# Reading a nanobody interface with gacQ

The target, Rho GTPase-activating protein gacQ from Dictyostelium discoideum: GSLPFLFEEELPTILVQTIDYLQLFGLQTPGIFRENGSLASIQSYRSLYDNDKPVNFPPHEAHVVASLLKAYLRELKVPLCTFEHYDMFIACESIADEKVKVELLKKVIAHLPPFNRKVMKYIFSFLQKVVENSNVNKMTPDALSIVFLPTILRPQANTDLEILQFTVEDSKSTKTLMSSILLNYDEIF

The starting binder, a 126-residue nanobody: EVQLVESGGGLVQPGGSLRLSCAASGFNFEASDAIHWVRRAPGKGEELVARIYPYSGSTYYADSVKGRFTISADISKNTAYLQMNSLRVEDTAVYYCARGYEEVWGDSTYSIFDHWGQGTLVTVSS

Co-folded model of the target and the binder:
């Protein structure tokens, strides 16, 4: 027989806990994902997660929790969008016809490892709620594209400096990828 | 097109004051990423001096200028300001206005900028 798969139990605790918190306390926070929380607080929570200690977020920590989620995604050894698919995501940006761009994005995302696609669907479902509240939180799809995309899409690099250099370069050329996914969520997922 | 134009630099004696302005066009301050003042002293790398998120008023100051410099934004004029008081010789630098944001990476904070002004020279000399 086939080996069993326990899909719901595969989502990392940090991912579920940060998103649950942000759905309750982050949707109305001006500049969520754009402004950083305290570096000391971020590092304290990171240490707790790294050592498998219980984490409980107090109220009014939305910037810290958003920063922690971004740090988690950025520090994955293989980014959520994978190194293998990097060039295909970048190529989507150059497509002028939005319908064609969305169709290619759908295909590229469908070729991701199943767990990566599951995590992307989960995160982007939440990010849609952030966009729905943009009149208060000031986070438009374009704003999220700038600050969130580097956490999930990067080329293979040997140093943090190389990654930052790409982020500066890429900000000129990948302005719309994430907003295209967010605005076309139902079609893509 | 996004533009950032600095003004207000000049020659000033130690202990004096200057006010730098950064006039922005091509985007709305209220919906924008942070406005930063970055300086480059002779023979030195770039130093983030201060930044403000106009929509919230949230500010940051480098330890080297804390208590002496004040960043502010006037949404109605689409302009950011850096009030520099109690100036010292070591404040001599080209001061740039830049739009962008900061990211935490490991144990450090890194700045990511998408637009820069031309810079304005501040010279503090007796």
């Amino acid at each position: 027989g086939s080996l069993p798969f326990l899909f719901e139990e595969e989502l990392p605790t940090i991912l579920v806990q940060t998103i649950d918190y942000l759905q309750l306390f982050g949707l109305q926070t001006p500049g969520i994902f754009r402004e950083n929380g305290s570096l000391a607080s971020i590092q304290s929570y990171r240490s707790l997660y790294d050592n498998d200690k219980p984490v409980n977020f107090p109220p009014h920590e939305a910037h810290v929790v958003a920063s922690l989620l971004k740090a988690y995604l950025r520090e994955l050894k293989v980014p959520l969008c994978t190194f293998e698919h990097y060039d295909m995501f970048i190529a989507c940006e150059s497509i002028a016809d939005e319908k064609v761009k969305v169709e290619l994005l759908k295909k590229v995302i469908a070729h991701l490892p199943p767990f990566n696609r599951k995590v992307m669907k989960y995160i982007f479902s939440f990010l849609q709620k952030v966009v729905e509240n943009s009149n208060v939180n000031k986070m438009t799809p374009d704003a999220l594209s700038i600050v969130f995309l580097p956490t999930i899409l990067r080329p293979q690099a040997n140093t943090d400096l190389e990654i930052l250099q790409f982020t500066v370069e890429d900000s000129k050329s990948t302005k719309t990828l994430m907003s295209s996914i967010l605005l076309n969520y139902d079609e893509i997922f | 097109e996004v533009q950032l134009v600095e003004s207000g630099g000049g020659l000033v004696q130690p202990g004096g004051s200057l006010r730098l302005s950064c006039a922005a066009s091509g985007f709305n301050f209220e919906a924008s990423d942070a406005i930063h003042w970055v300086r480059r002293a002779p023979g030195k790398g770039e130093e983030l001096v201060a930044r403000i998120y106009p929509y919230s008023g949230s500010t940051y100051y480098a330890d080297s200028v804390k208590g002496r410099f004040t960043i502010s934004a006037d949404i109605s004029k689409n302009t950011a300001y850096l009030q520099m008081n109690s100036l010292r010789v070591e404040d001599t630098a080209v001061y740039y206005c830049a739009r962008g944001y900061e990211e935490v990476w490991g144990d450090s904070t890194y700045s990511i900028f998408d637009h820069w002004g031309q810079g304005t020279l501040v010279t503090v000399s007796s």

The site on gacQ combines loops, carrying R34, E35, N36 and K138, with helices that present positively charged K70 and R74 and hydrophobic L39, I146, V147 and I163. The nanobody's binding loops CDR1 and CDR2 meet the target's loops, while CDR3 reaches onto the helices. Numbering runs sequentially along each chain rather than following an antibody scheme.

All structures and binding outcomes here are predicted by computation, not measured. Each round compares a variant with the baseline, the best design up to that point.

## CDR3 around the target's R74, with position 31 in CDR1

The binder's W105 rests against the target's R74, D160 and I163 and hydrogen-bonds to D160. Does W to M at position 105 favour binding or disfavour it?

Neither, the prediction suggests, and the baseline stays. M105 keeps contact with R74 but gives up D160 and I163. Those extra contacts apparently contribute little, and a flexible nonpolar side chain may cover R74 well enough.

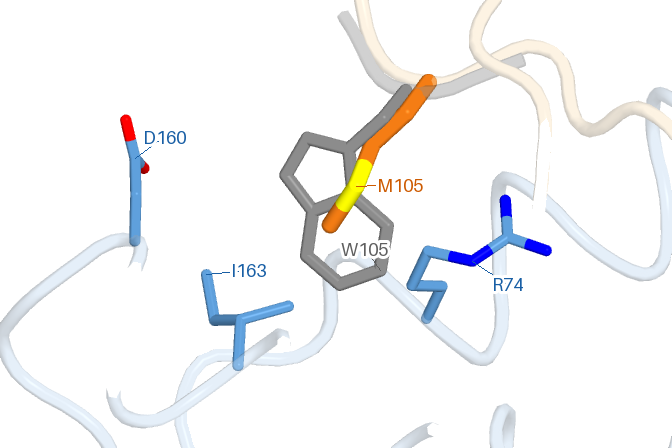
W to M at position 105, with the old side chain in gray, the new one in orange and the target's R74, D160 and I163 in blue. Each close-up shows one of several predicted models, with close polar atoms joined by dashes; the discussion ignores those that don't recur across predictions.

The binder's A31 only grazes the target's R34, while its E103 forms salt bridges with the target's K70 and R74. Is A to G at position 31, together with E to W at position 103, an upgrade over the baseline?

No, it is predicted to be a sideways move, and neither substitution is kept. G31 brushes the target's R34 and K138, and W103 lies against its R74, P150, T151 and T167. Among other shifts, the binder's D107 gains a salt bridge to the target's R46. New contacts may offset the lost charge pairing, though the effects of the two substitutions cannot be separated.

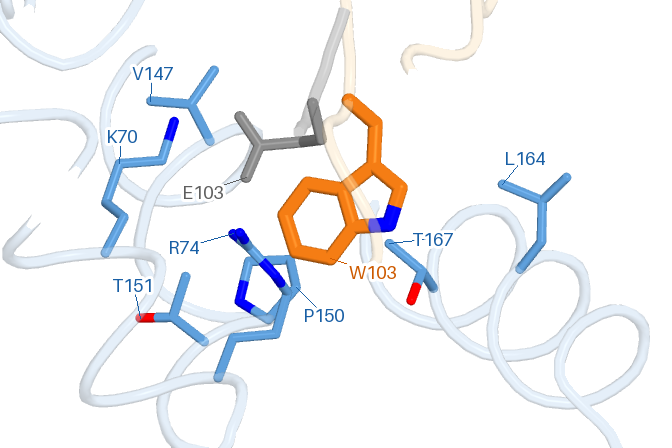
E to W at position 103, with target residues including K70, R74, P150, T151 and T167.

The binder thus still has E103 paired with the target's K70 and R74, and W105 against its R74, D160 and I163. Would E to W at position 103, combined with W to E at position 105, help or hurt the interaction?

It is predicted to hurt badly, and the pair is dropped. The binder can no longer be placed reliably, so its new contacts are unknown. Losing the salt bridges and the nonpolar cover at 105 together may be too much, and E105 might also repel the target's D160.

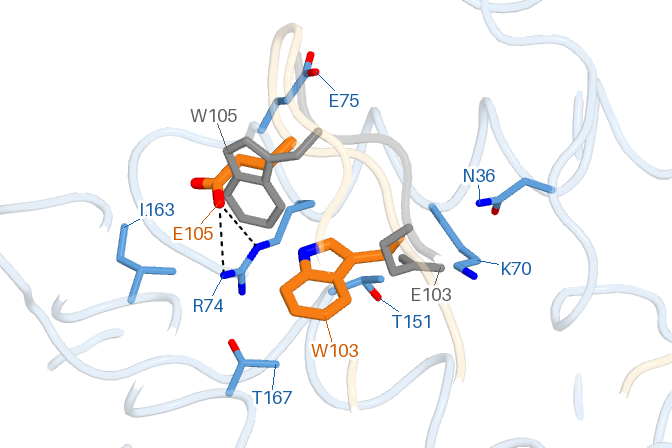
E to W at position 103 and W to E at position 105, with target residues including K70, R74, E75 and I163.

The binder's A31 sits at the fringe of the target's R34. Its V104 nestles against the target's N36 and L39, with a backbone hydrogen bond to R74. Do A to S at position 31 and V to I at position 104 favour binding or disfavour it?

They favour it in the model, and both enter the baseline. S31 lightly touches the target's K138, I104 keeps valine's contacts, and the binder's E103 now also presses against R74. Isoleucine's extra carbon may fill the space by L39 better, but neither substitution can be credited alone.

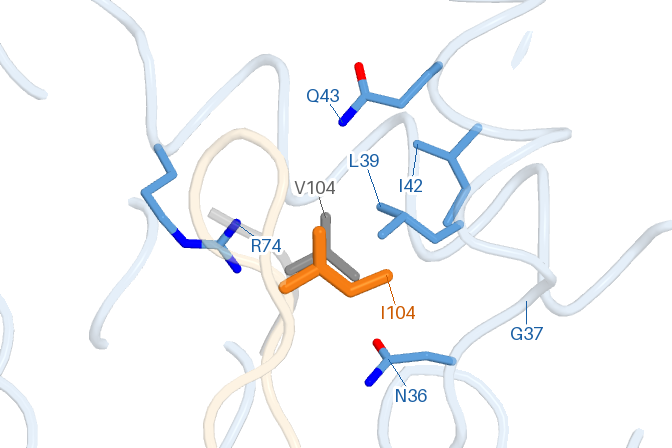
V to I at position 104, with target residues including N36, L39 and R74.

## CDR3 and CDR2 along the target loop from P30 to N36

The binder's E102 hydrogen-bonds through its backbone to the target's N36. Is E to S at position 102 an upgrade for binding?

No, it is a large predicted downgrade, and E102 stays. S102 only skims the target's R34 and N36, the binder shifts position, and its D33 loses a salt bridge to R34. Serine has the same backbone atoms, so the side chain's charge or shape probably helps hold the loop where that hydrogen bond can form.

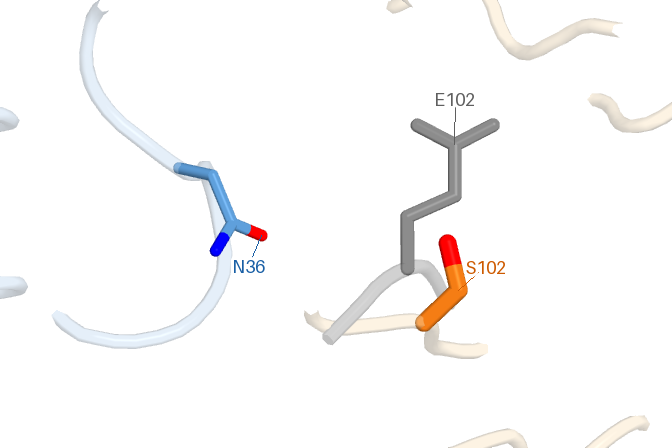
E to S at position 102, with the target's N36.

In CDR2, Y53 lies against the target's R34 and E35. Would Y to K at position 53 help or hurt the interaction?

The model says it would hurt severely, so tyrosine remains. No dependable placement emerges from which to read contacts. Lysine could in principle pair with E35, but it removes a broad ring and brings positive charge near R34, either of which might explain the result.

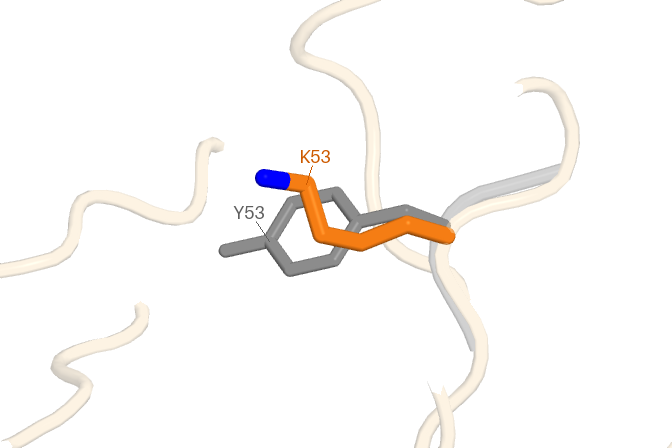
Y to K at position 53, with the earlier binder laid onto the new pose.

Back in CDR3, E103 pairs with the target's K70 and R74 and also leans on R74. Does E to N at position 103 favour binding or disfavour it?

It disfavours predicted binding and is not kept. N103 scarcely reaches the target's K70 and V147, and the binder loses both the bond from E102 to N36 and the contact from I104 to L39. Asparagine seems to surrender the charge without supplying the broad surface that tryptophan offers here.

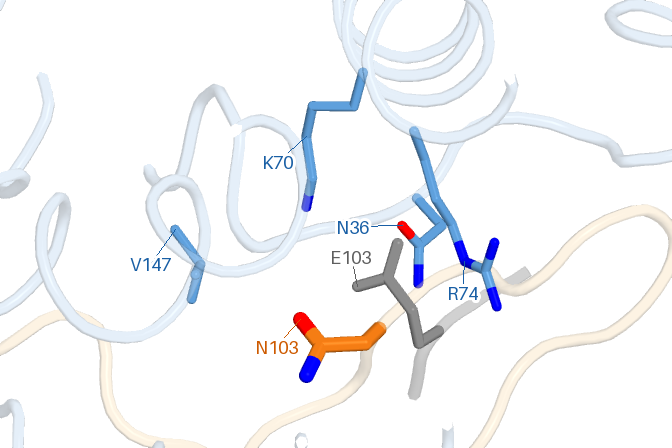
E to N at position 103, with the target's N36, K70, R74 and V147.

The baseline still has E102, its backbone bonded to the target's N36. Is E to D at position 102 an upgrade?

Yes, it is a predicted upgrade, and D102 is carried forward. The backbone bond survives. The binder's S58 gains a hydrogen bond to the target's E35, and its Y101 settles against the target's R34 as Y53 loses that contact. Set beside serine, this suggests that negative charge matters here and that the shorter acid fits better.

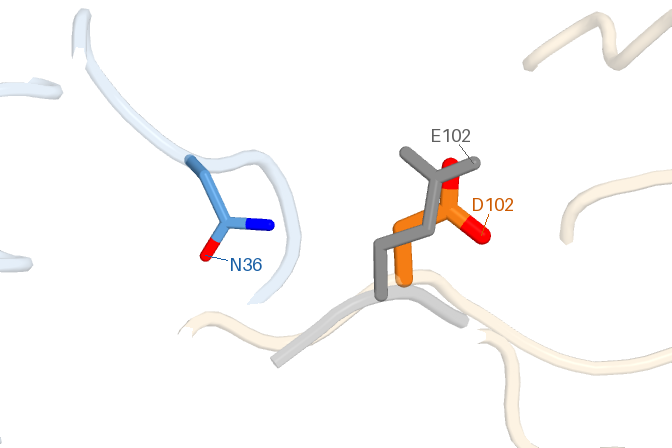
E to D at position 102, with the target's N36.

The binder's Y55 covers the target's P30, G31, E35 and K138 and hydrogen-bonds to E35. Would Y to N at position 55 help or hurt the interaction?

Neither, really, by the prediction, so Y55 stays. N55 makes only glancing contact with P30 and K138, while hydrogen bonds appear elsewhere, including one from the binder's S32 to the backbone of K138. These may compensate, or the ring may contribute less than its reach implies.

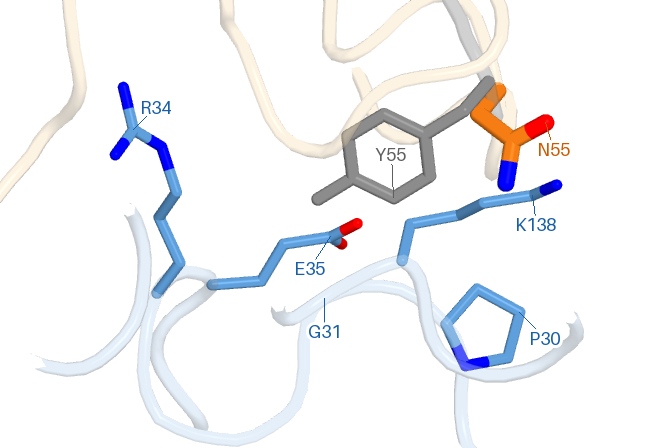
Y to N at position 55, with the target's P30, G31, R34, E35 and K138.

## The target's helices and the surface beside R34

In the current baseline, W105 contacts the target's R74, D160, I163 and L164. Does W to F at position 105 favour binding or disfavour it?

Neither, it seems: predicted binding is about level, and W105 is retained. F105 sits against the target's R74, L164 and T167. As with methionine, the R74 contact persists, which suggests that several sizeable nonpolar side chains can do this job.

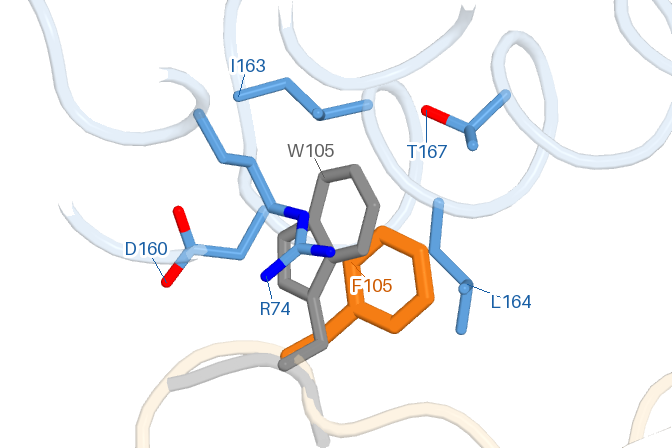
W to F at position 105, with the target's R74, D160, I163, L164 and T167.

In CDR1, D33 forms a salt bridge with the target's R34. Is D to W at position 33 an upgrade over the baseline?

Yes, the model rates it an upgrade, and W33 joins the baseline. Its ring lies against R34 and reaches the target's I146. The binder's neighbouring S32 rearranges its bonding to R34 and gains a hydrogen bond to the target's backbone at K138. Aromatic rings pair well with arginine, and covering a hydrophobic residue too probably outweighs the salt bridge.

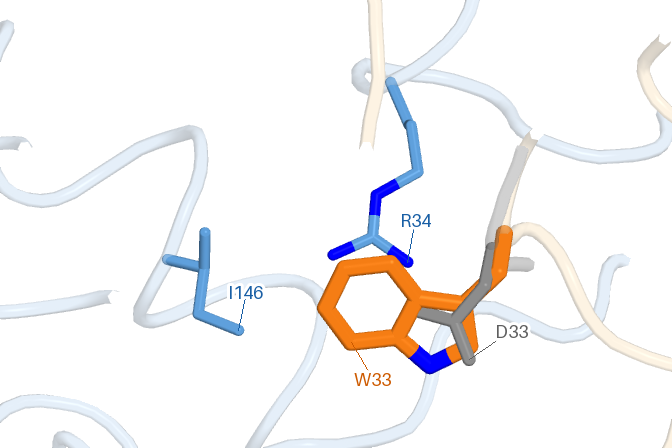
D to W at position 33, with the target's R34 and I146.

The binder's D107 makes only faint contact with the target's L39 and Q43. Would D to F at position 107 help or hurt the interaction?

It is expected to do neither, and D107 stays. F107 rests on Q43, and the backbone of the binder's G106 hydrogen-bonds to the same residue. These contacts bring no clear gain, perhaps because a polar glutamine offers a phenyl ring little hydrophobic surface.

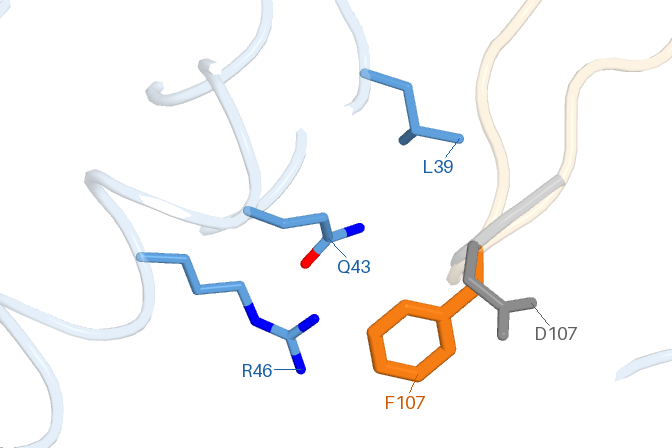
D to F at position 107, with the target's L39, Q43 and R46.

The binder's Y101 spans the target's R34, I146 and V147. Does Y to N at position 101 favour binding or disfavour it?

It strongly disfavours binding in the model, so Y101 is kept. N101 hardly reaches those residues, and the binder's W33 loses its contact with R34. A small polar amide probably cannot cover the hydrophobic patch, and the tyrosine may also help organise the packing around R34.

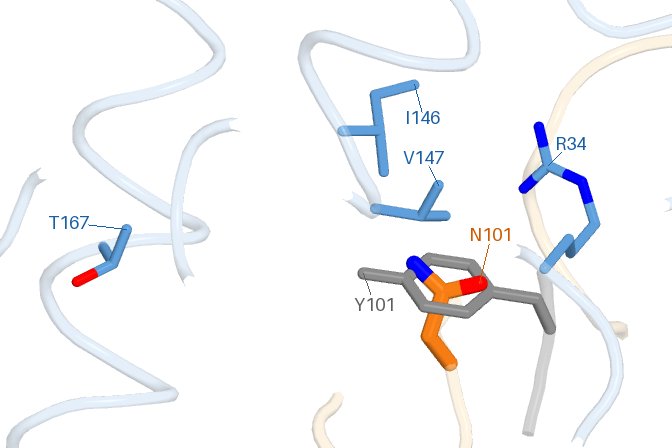
Y to N at position 101, with the target's R34, I146, V147 and T167.

## The base of CDR3

The binder's D114 has no consistent contact with the target. Is D to S at position 114 an upgrade for binding?

No, it is a predicted downgrade, and the baseline stands. S114 touches the target's S171 and other contacts appear, so the contacts do not explain the decline. Aspartate might support the shape of CDR3 or contribute through its charge.

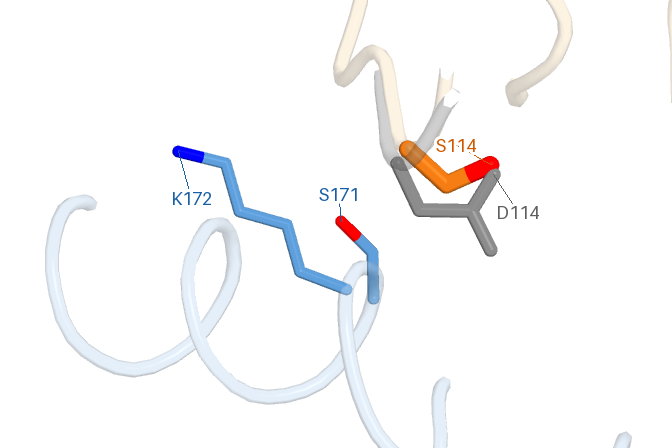
D to S at position 114, with the target's S171 and K172.

## The whole interface

The best design of the series: EVQLVESGGGLVQPGGSLRLSCAASGFNFESSWAIHWVRRAPGKGEELVARIYPYSGSTYYADSVKGRFTISADISKNTAYLQMNSLRVEDTAVYYCARGYDEIWGDSTYSIFDHWGQGTLVTVSS

It carries A to S at position 31, D to W at position 33, E to D at position 102 and V to I at position 104. Its predicted binding is far better than the starting design's, and its interface is modelled with confidence.

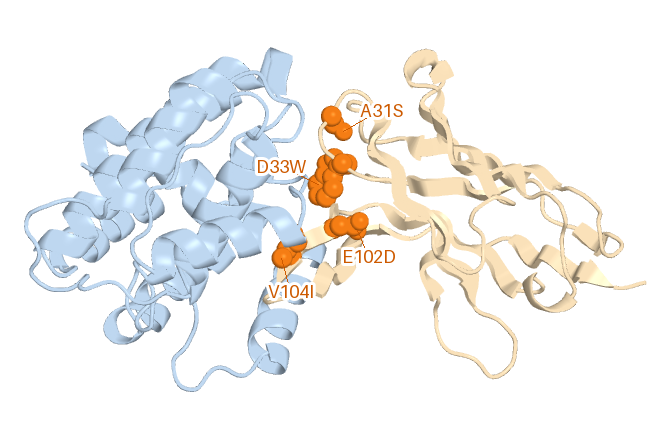
The whole final complex, with the target in pale blue, the binder in pale orange and the side chains that differ from the start as orange spheres.

For this target, the predictions favour aromatic rings over its R34, I146 and V147, supplied by the binder's W33 and Y101. They favour an acid at binder position 102, preferably aspartate, with its backbone bonded to the target's N36, and glutamate at 103 facing the target's K70 and R74. Isoleucine at 104 suits the surface by the target's L39, though its gain is seen only alongside serine at 31. The binder's Y53 and D114 are best retained.

Binder positions 55 and 107 tolerate the substitutions tried, and 105 accepts methionine or phenylalanine, all without predicted gain. The predictions argue against asparagine at 101 or 103, serine at 102 or 114, lysine at 53, and tryptophan at 103 combined with glutamate at 105.